The binder covers a patch of heterodisulfide reductase subunit B-like protein where a helical stretch near the start of the chain meets a helix and loop near its end. The patch mixes nonpolar side chains with charged ones, and the binder is a helical minibinder of 83 residues.

Target: MVKYGLFLGCNISFNRPDVEVSMRSIFPALGIELDDLVGQSCCPTWGTMPSVDIVGWCAVAARNLALGEEKGIDLMTACNSCYGSLNEARHKMLTNPEIHRKVNEILATIGKRYEGKAKCRHVAWVLYKDVGLEKLKESIKYTLDGITVAVQPGCHFLWPSEVYPDKEEDPFNPKVLRELCEALGAEAPYYTKLIECCGMGALRSTDPEKSFKLVKEKMENIKEEIDADLIVTTCSSCLIQLDDAQERLRKEGKINFSIPVLHLVQVIALCMGFDPEKVAGICVTPRDEIIKRILENKR

Starting binder: AGITAMMQSSIQSLRELARNPSNREKVIELAEKALDLADKIPNRSQRRRFYAALVSSGSSIGSRTGNPEFSDRIRKLVRERRA

Predicted starting complex, target first:
């Protein structure tokens, strides 16, 4: 039985417990065992911290990776920022022995050590490679038949691809999220702004107007080119950003439509028949109608 | 802004308190206080988001601790407020 340390990071832990519930619901049902990874913290941030203190930045990542390594397991996450930062830090330690040594000097002060063996896998890759599309199809009660999906892989699912344990994705023509949604029955057409940033992270804090402009442009592009019924993302940050920014844009009169947003694991949880209130309840952009459509699509 | 921080703080406090099984009733008491805060949010969408976050938080705690009663109790309290 394949087992992973469930790495939530601060975003899922404190903003999106519904994504956590979705993961805890679907992965055991798909034959993937989860360890609670007691003692985990936030992933290291992408802001200015790596440029200020690369050793400290790596030490935060290594402490979390070490929790899995101590148990002989890799981590699994539904947060793109965590996926990117944990693997980037691992890569820096594996390619820079002096950084790795200094990190372990720091970890030793708290009785920990990181050898560089444990890595972090993204839930989309676990679903794609470990579960597989056929087993996923056979595991659902409801389908996305007749539903058009705009896939949003998010920046840190796609880049920096060279540090990721799963390297088969072409960042300029990504397939993993599309094929997973298609396995659930959706049409997931290409749209021009598919790989563009959602505007979350430091940009949201430092230049909110530019952040919201990126969302507006993506929403208009999706509406015009594919008229999607649903946005599906692998990124917990994109989930929050696209859901929240749409309500603000509508209230300001800058868009006059809405497209509900769900994380991939939430969509799978709904398709497996788990309780929508528990697995997909947190939103400001309305999603009741798309959830009803899914739950009417019996396989 | 301030609503998001209030929600994050409530979820974090529930998770911390629930680490100790002897705090079962304190967890429910804290959830009720968090619901009282949510009740005061004038924006319906934001208020409903906060309720939903508490339901999911209770379900997560119940799953981790093997005590589904957290989920059931919080869900019941939320439904009573939405009725």
């Amino acid at each position: 039985m394949v087992k992973y340390g469930l790495f939530l990071g601060c975003n899922i832990s404190f903003n999106r417990p519904d994504v956590e519930v979705s993961m805890r619901s679907i992965f055991p049902a798909l034959g993937i065992e989860l360890d609670d990874l007691v003692g985990q913290s936030c992933c290291p941030t992408w802001g200015t911290m790596p440029s200020v203190d690369i050793v400290g930045w790596c030490a935060v990542a290594a402490r979390n990776l070490a929790l899995g390594e101590e148990k002989g397991i890799d981590l699994m996450t539904a947060c793109n920022s965590c996926y990117g930062s944990l693997n980037e830090a691992r890569h820096k330690m594996l390619t820079n022995p002096e950084i790795h040594r200094k990190v372990n000097e720091i970890l030793a002060t708290i009785g920990k050590r990181y050898e560089g063996k444990a890595k972090c896998r993204h839930v989309a890759w676990v679903l794609y490679k470990d579960v597989g599309l056929e087993k996923l199809k056979e595991s659902i009660k409801y389908t996305l038949d007749g539903i058009t999906v705009a896939v949003q892989p998010g920046c840190h699912f796609l880049w920096p691809s060279e540090v990721y344990p799963d390297k088969e994705e072409d960042p300029f023509n990504p397939k993993v999220l599309r094929e997973l949604c298609e396995a659930l029955g959706a049409e997931a057409p290409y749209y021009t702004k598919l790989i563009e940033c959602c505007g979350m992270g430091a940009l949201r804090s430092t230049d909110p107007e530019k952040s919201f402009k990126l969302v507006k442009e993506k929403m208009e592009n999706i509406k015009e080119e594919i008229d999607a019924d649903l946005i599906v993302t692998t990124c917990s940050s994109c989930l929050i950003q696209l859901d929240d920014a749409q309500e603000r844009l509508r209230k300001e009169g800058k868009i006059n439509f809405s497209i509900p947003v769900l994380h991939l694991v939430q969509v799978i949880a709904l398709c497996m028949g788990f309780d929508p209130e528990k697995v997909a309840g947190i939103c400001v952009t309305p999603r009741d109608e798309i959830i009803k459509r899914i739950l009417e699509n019996k396989r | 802004a301030g609503i998001t921080a209030m929600m994050q703080s409530s979820i974090q406090s529930l998770r911390e308190l629930a680490r100790n099984p002897s705090n079962r009733e304190k967890v429910i008491e804290l959830a009720e206080k968090a619901l009282d805060l949510a009740d005061k949010i004038p924006n319906r969408s934001q208020r409903r988001r906060f309720y939903a976050a508490l339901v999911s938080s209770g379900s997560s705690i119940g799953s981790r601790t093997g005590n589904p009663e957290f989920s059931d109790r919080i869900r019941k309290l939320v439904r009573e407020r939405r009725a």

All structures and binding outcomes here are predicted, and none is measured. Each mutant is made from, and compared with, the best design so far, called the template. Substitutions are always in the binder.

## R15P and S71L

Are R15P and S71L likely to make the binder stickier toward the target?

Result: No, it is predicted to be far less sticky. In the template, R15 in helix 1 lies against target S13 and F14 and forms a salt bridge with E20, while S71 in helix 4 hydrogen-bonds to target K278. The mutant has no reliable placement. Neither new side chain can make those polar links, and proline may disrupt the helix, but their effects cannot be separated.

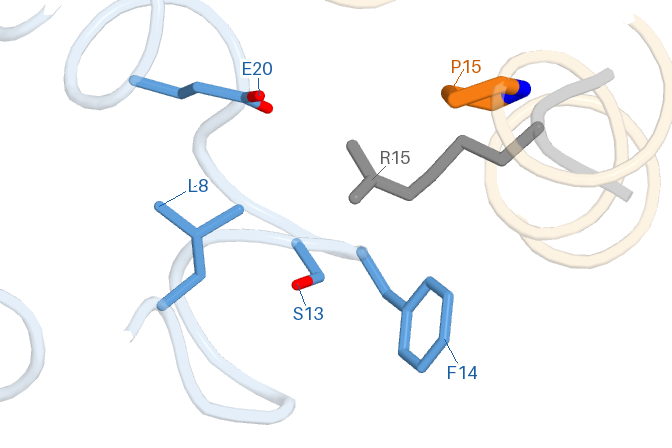
R15P overlaid on the template's pose near target S13, F14 and E20, with the old side chain gray, the new one orange and target residues blue. In every panel, a dashed line is a polar contact in that particular model; some don't hold up in repeat predictions, and the text doesn't count them.

## V55I

What is the verdict on V55I?

Result: Predicted to be beneficial. This helix 3 position rests against target E277 before and after, so the contacts do not explain the gain. Isoleucine's extra carbon may improve the fit, or it may suit the helix better. V55I joins the template.

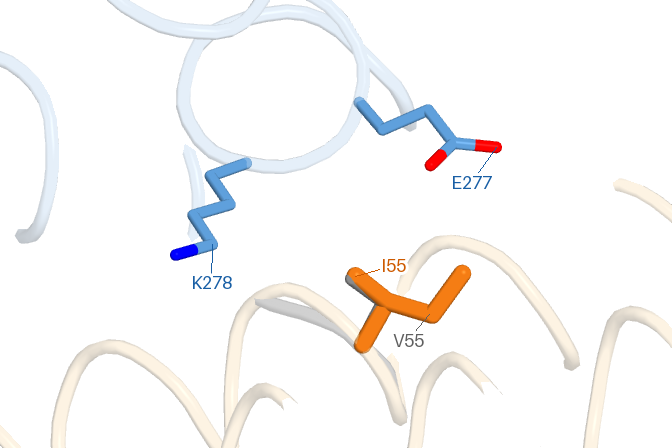
V55I beside target E277 and K278.

## S56D

Should we expect S56D to leave binding intact, or change it?

Result: Expect a large change for the worse. S56, in helix 3, nestles against target P17 and D18 and hydrogen-bonds to the backbone of K278. With aspartate, no convincing complex emerges. A negative charge beside target D18 is probably unwelcome, and aspartate cannot donate a hydrogen bond as serine does.

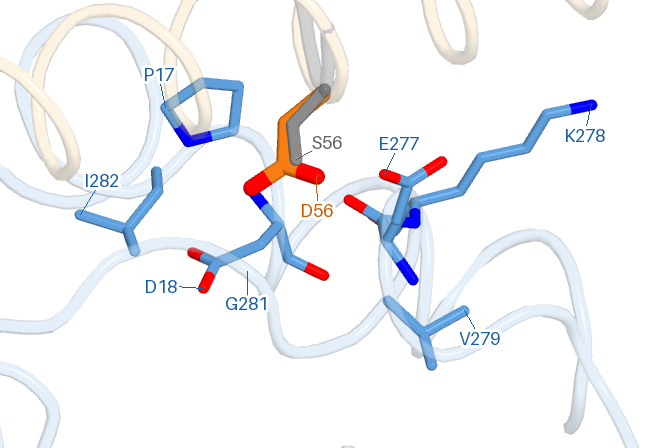
S56D overlaid on the template's pose, near target P17, D18 and K278.

## S60Q

Is S60Q likely to make the binder stickier?

Result: No, predicted binding is about the same. Both residues hydrogen-bond from helix 3 to target E20. Glutamine also leans against it, and binder R64 gains a salt bridge with target D36, yet the added contacts bring no clear benefit. The template keeps S60.

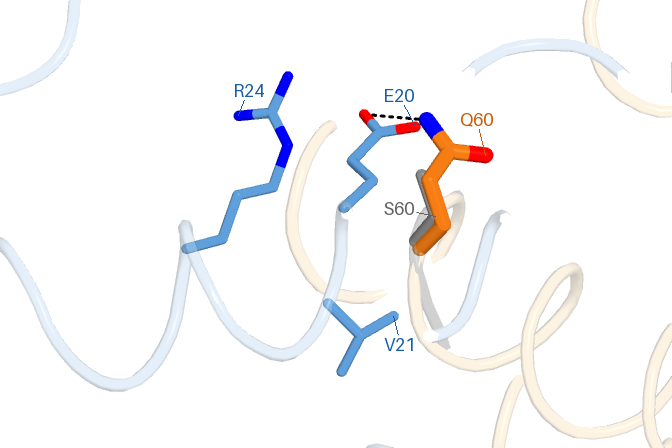
S60Q with target E20, V21 and R24.

## I11A

What is the verdict on I11A?

Result: Predicted to be highly detrimental. I11, in helix 1, covers target F14 and P17, and the alanine mutant cannot be placed with confidence. A lone methyl group probably falls short of these nonpolar rings.

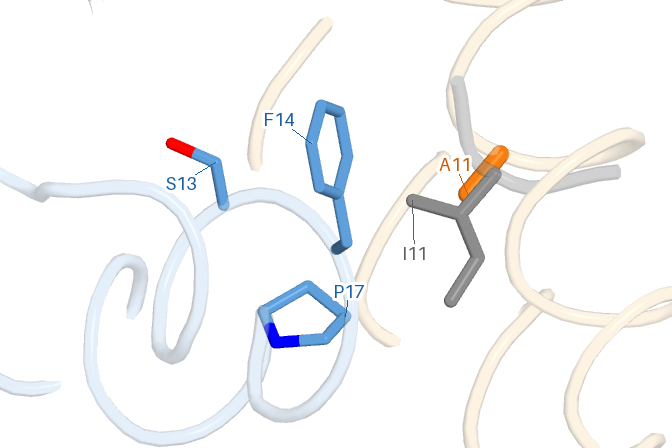
I11A facing target S13, F14 and P17.

## I11F and S60H

Should we expect I11F with S60H to preserve binding, or change it?

Result: Expect it to become much worse. The template's I11 touches target F14 and P17, and its S60 bonds to target E20, whereas the mutant's position is uncertain. Phenylalanine is nonpolar too, so its shape may be the trouble, but the histidine could equally be responsible.

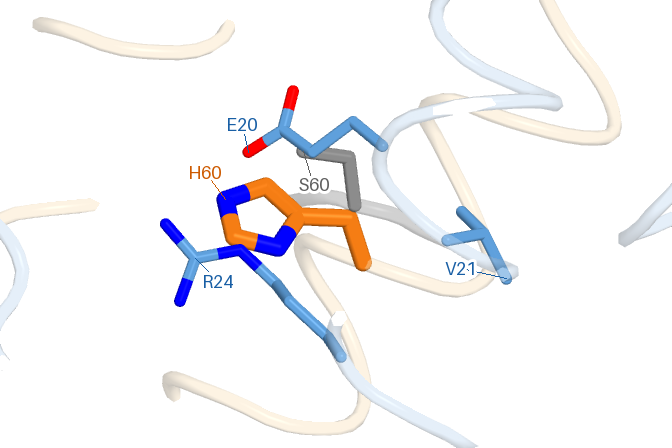
S60H near target E20, V21 and R24.

## A52P and S71P

Are A52P and S71P likely to tighten the binder's grip?

Result: No, the predicted grip is far weaker. Binder A52 ordinarily meets target G281 and I282, and binder S71 bonds to target K278, but the mutant finds no dependable pose. Proline lacks the backbone hydrogen that helices rely on, so helix 3, helix 4 or both may be distorted.

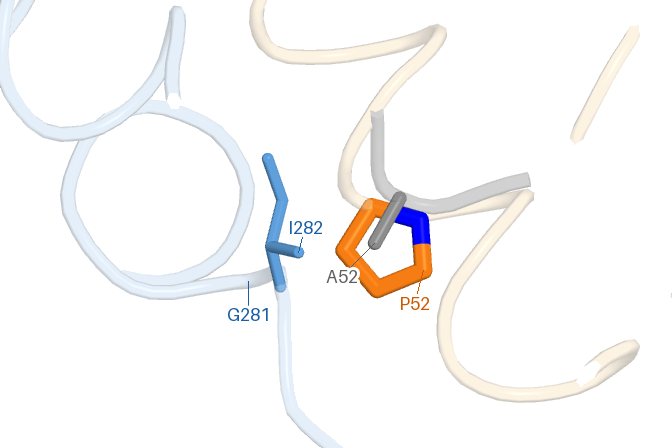
A52P overlaid on the template's pose, beside target G281 and I282.

## R49Q

What is the verdict on R49Q?

Result: Detrimental, by prediction. R49, in helix 3, runs along target I282, C283 and V284, while glutamine keeps only I282. The shorter, neutral side chain seems to cover this loop less well, and losing a positive charge near target D244 may also matter.

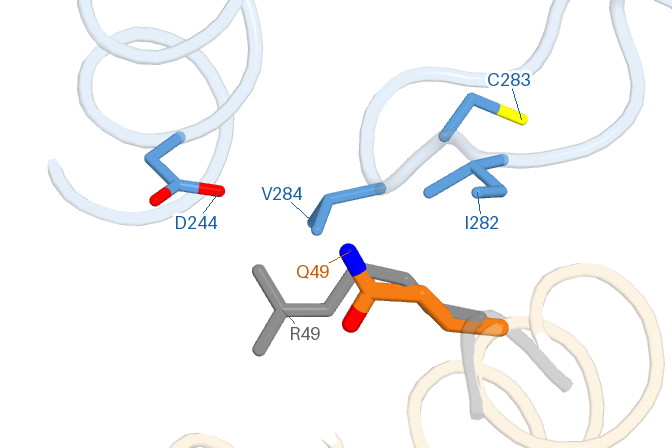
R49Q with target D244, I282, C283 and V284.

## S56N and S60Q

Should we expect S56N with S60Q to leave binding intact, or change it?

Result: Expect a steep decline. No trustworthy pose remains to replace the serines' bonds to target K278 and E20. Since S60Q alone is neutral, S56N is the likely cause. Asparagine is uncharged, which suggests that size matters at binder position 56 even without charge repulsion.

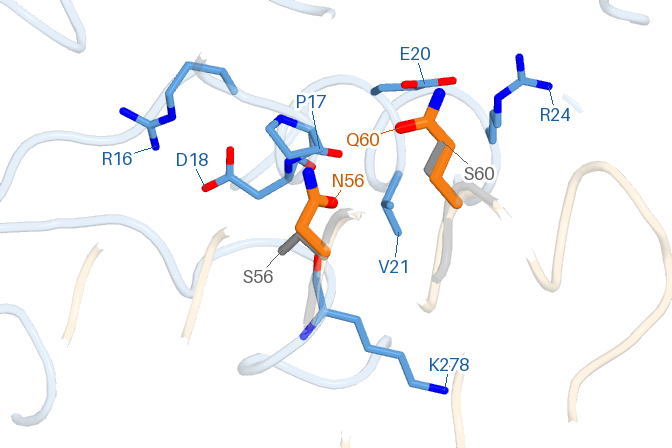
S56N and S60Q overlaid on the template's pose, near target P17, D18, E20 and K278.

## S56M

Is S56M likely to make the binder stickier?

Result: No, far less sticky is the prediction, with no well-defined complex. Methionine gives up serine's hydrogen bond to the target K278 backbone and probably crowds the space by target P17 and D18.

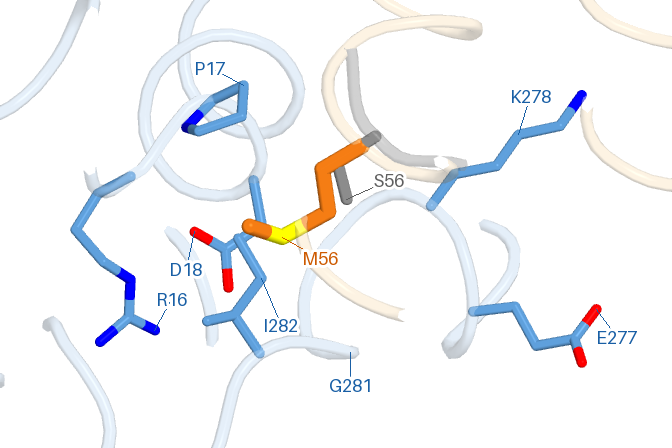
S56M overlaid on the template's pose, among target P17, D18 and K278.

## A52L and A53G

What is the verdict on A52L with A53G?

Result: Computed to be strongly detrimental. Both helix 3 alanines touch target I282, and A52 also meets target G281. The mutant's docking is unresolved. Leucine may be too bulky, while glycine removes a methyl group and may loosen the helix. Either could account for the loss.

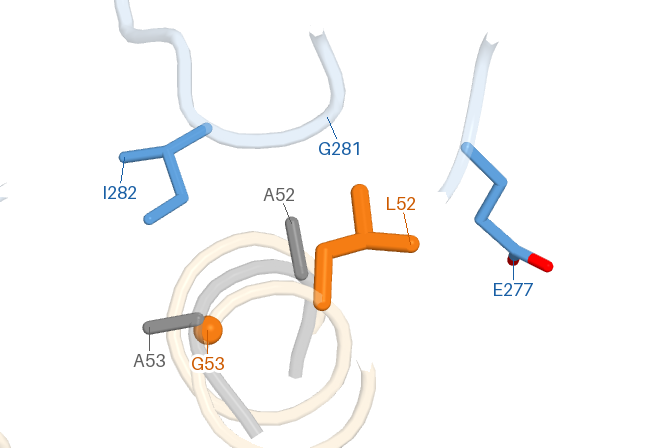
A52L and A53G with target E277, G281 and I282.

## S56Y

Should we expect binding to hold steady with S56Y, or shift?

Result: Expect a large shift for the worse, again without a credible pose. Tyrosine has a hydroxyl, but probably holds it too far out to copy serine's bond to the target K278 backbone. Acidic, amide, nonpolar and aromatic replacements all fare badly, and all are larger than serine, suggesting a tight space.

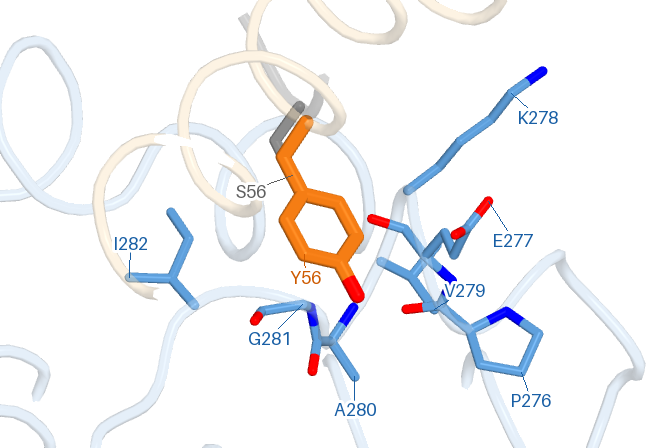
S56Y overlaid on the template's pose, near target E277, K278, G281 and I282.

## M7L and R49F

Are M7L and R49F likely to help the binder stick?

Result: No, predicted binding is far poorer. M7, in helix 1, only grazes target N15, whereas binder R49 lines the target loop from I282 to V284. The mutant has no reliable placement. R49F, which trades a flexible, charged chain for a ring, is the likelier cause, though neither substitution is tested alone.

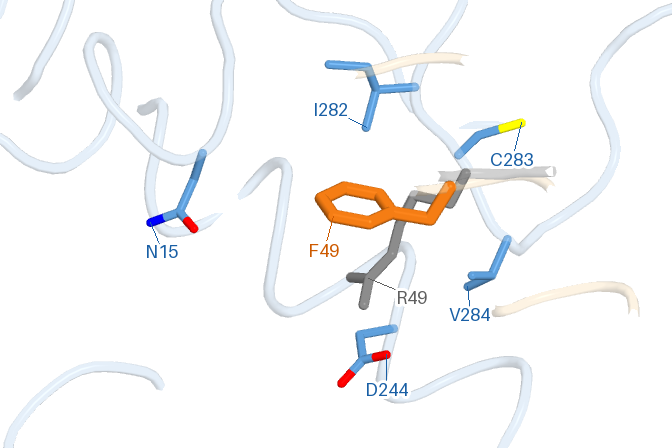
R49F overlaid on the template's pose, near target D244, I282, C283 and V284.

## S45A and R49K

What is the verdict on S45A with R49K?

Result: Predicted to be beneficial. In helix 3, S45 only brushes target E247, C283 and V284, while alanine settles against V284. Lysine keeps arginine's contacts with target I282, C283 and V284 and adds a salt bridge to D244. The nonpolar contact, the charge pairing or both may explain the gain. Both substitutions enter the template.

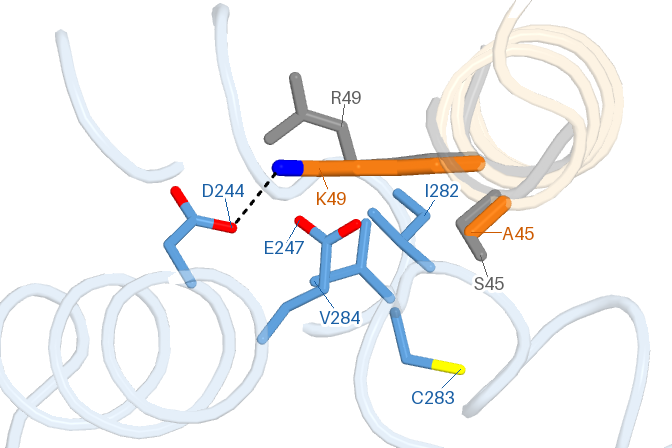
S45A and R49K with target D244, E247, I282, C283 and V284.

## S63Q

Should we expect S63Q to leave binding intact, or change it?

Result: Expect a change for the better. S63, in helix 3, hardly reaches target R24. Glutamine lies against target V21 and R24 and hydrogen-bonds to S25 and the V21 backbone. Its length apparently carries a polar group across a gap that serine cannot span. S63Q is carried forward.

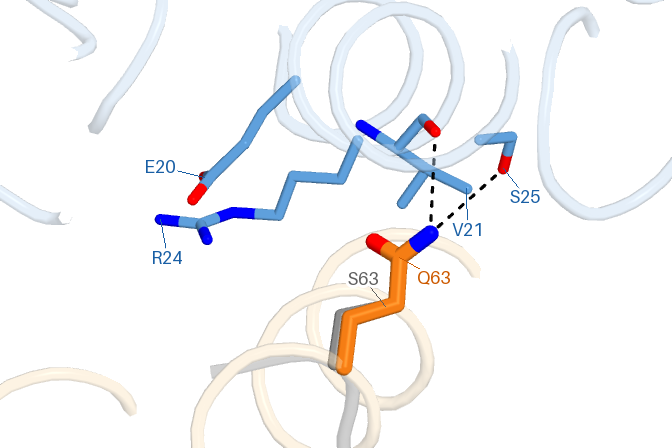
S63Q beside target V21, R24 and S25.

## A52N

Is A52N likely to make the binder stickier?

Result: No, it is predicted to be much less sticky. Asparagine still touches target G281 and adds a hydrogen bond to its backbone, but loses alanine's contact with target I282. Binder A45 also loses its hold on target V284. The larger side chain may push helix 3 off the loop, costing more than the new bond repays.

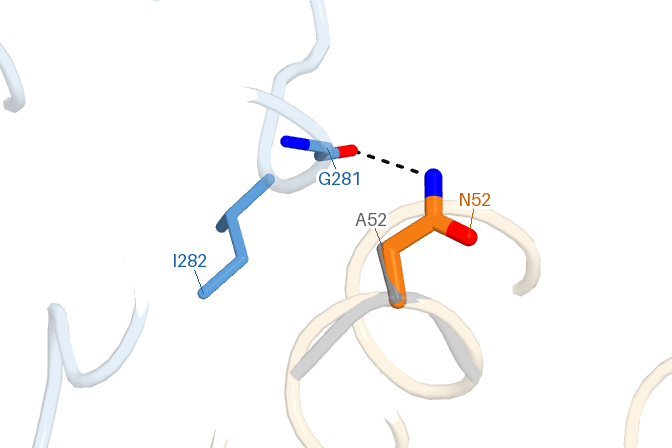
A52N against target G281 and I282.

## What the target wants

The best design carries S45A, R49K, V55I and S63Q. It is predicted to bind far better than the starting binder, with a confidently modelled interface.

Final binder: AGITAMMQSSIQSLRELARNPSNREKVIELAEKALDLADKIPNRAQRRKFYAALISSGSSIGQRTGNPEFSDRIRKLVRERRA

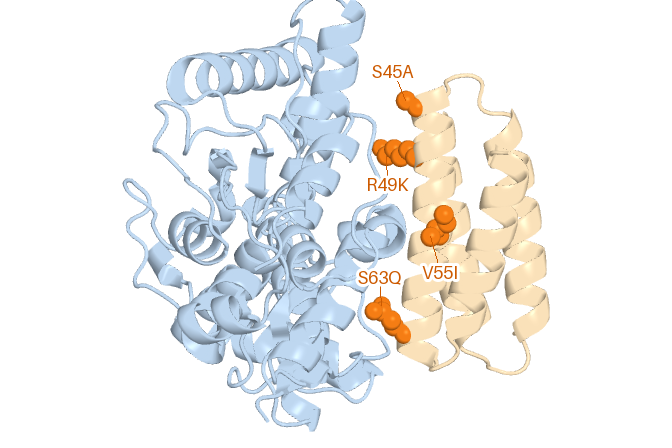
The whole final complex, with the target pale blue, the binder pale orange and side chains that differ from the start as orange spheres.

The predictions favor a binder that lays helix 3 closely across the patch while helix 1 covers target F14 and P17, with isoleucine at binder position 11. Where helix 3 comes close, they favor small residues: serine at 56, bonded to the target backbone, and alanine at 52 and probably 53.

Longer side chains are favored where there is room: isoleucine at binder position 55 against target E277, and glutamine at 63 reaching target V21 and S25. Lysine at 49 and alanine at 45, supported only as a pair, suit target D244 and the loop around V284. Binder position 60 accepts serine or glutamine. The binder's R15, R64, R75 and R82 pair with acidic target residues, though none is tested alone.

The predictions argue against enlarging binder positions 52 or 56, trimming 11 to alanine, or putting glutamine at 49. Less directly, they also argue against prolines within the helices. A new hydrogen bond appears most useful when the packing around it survives.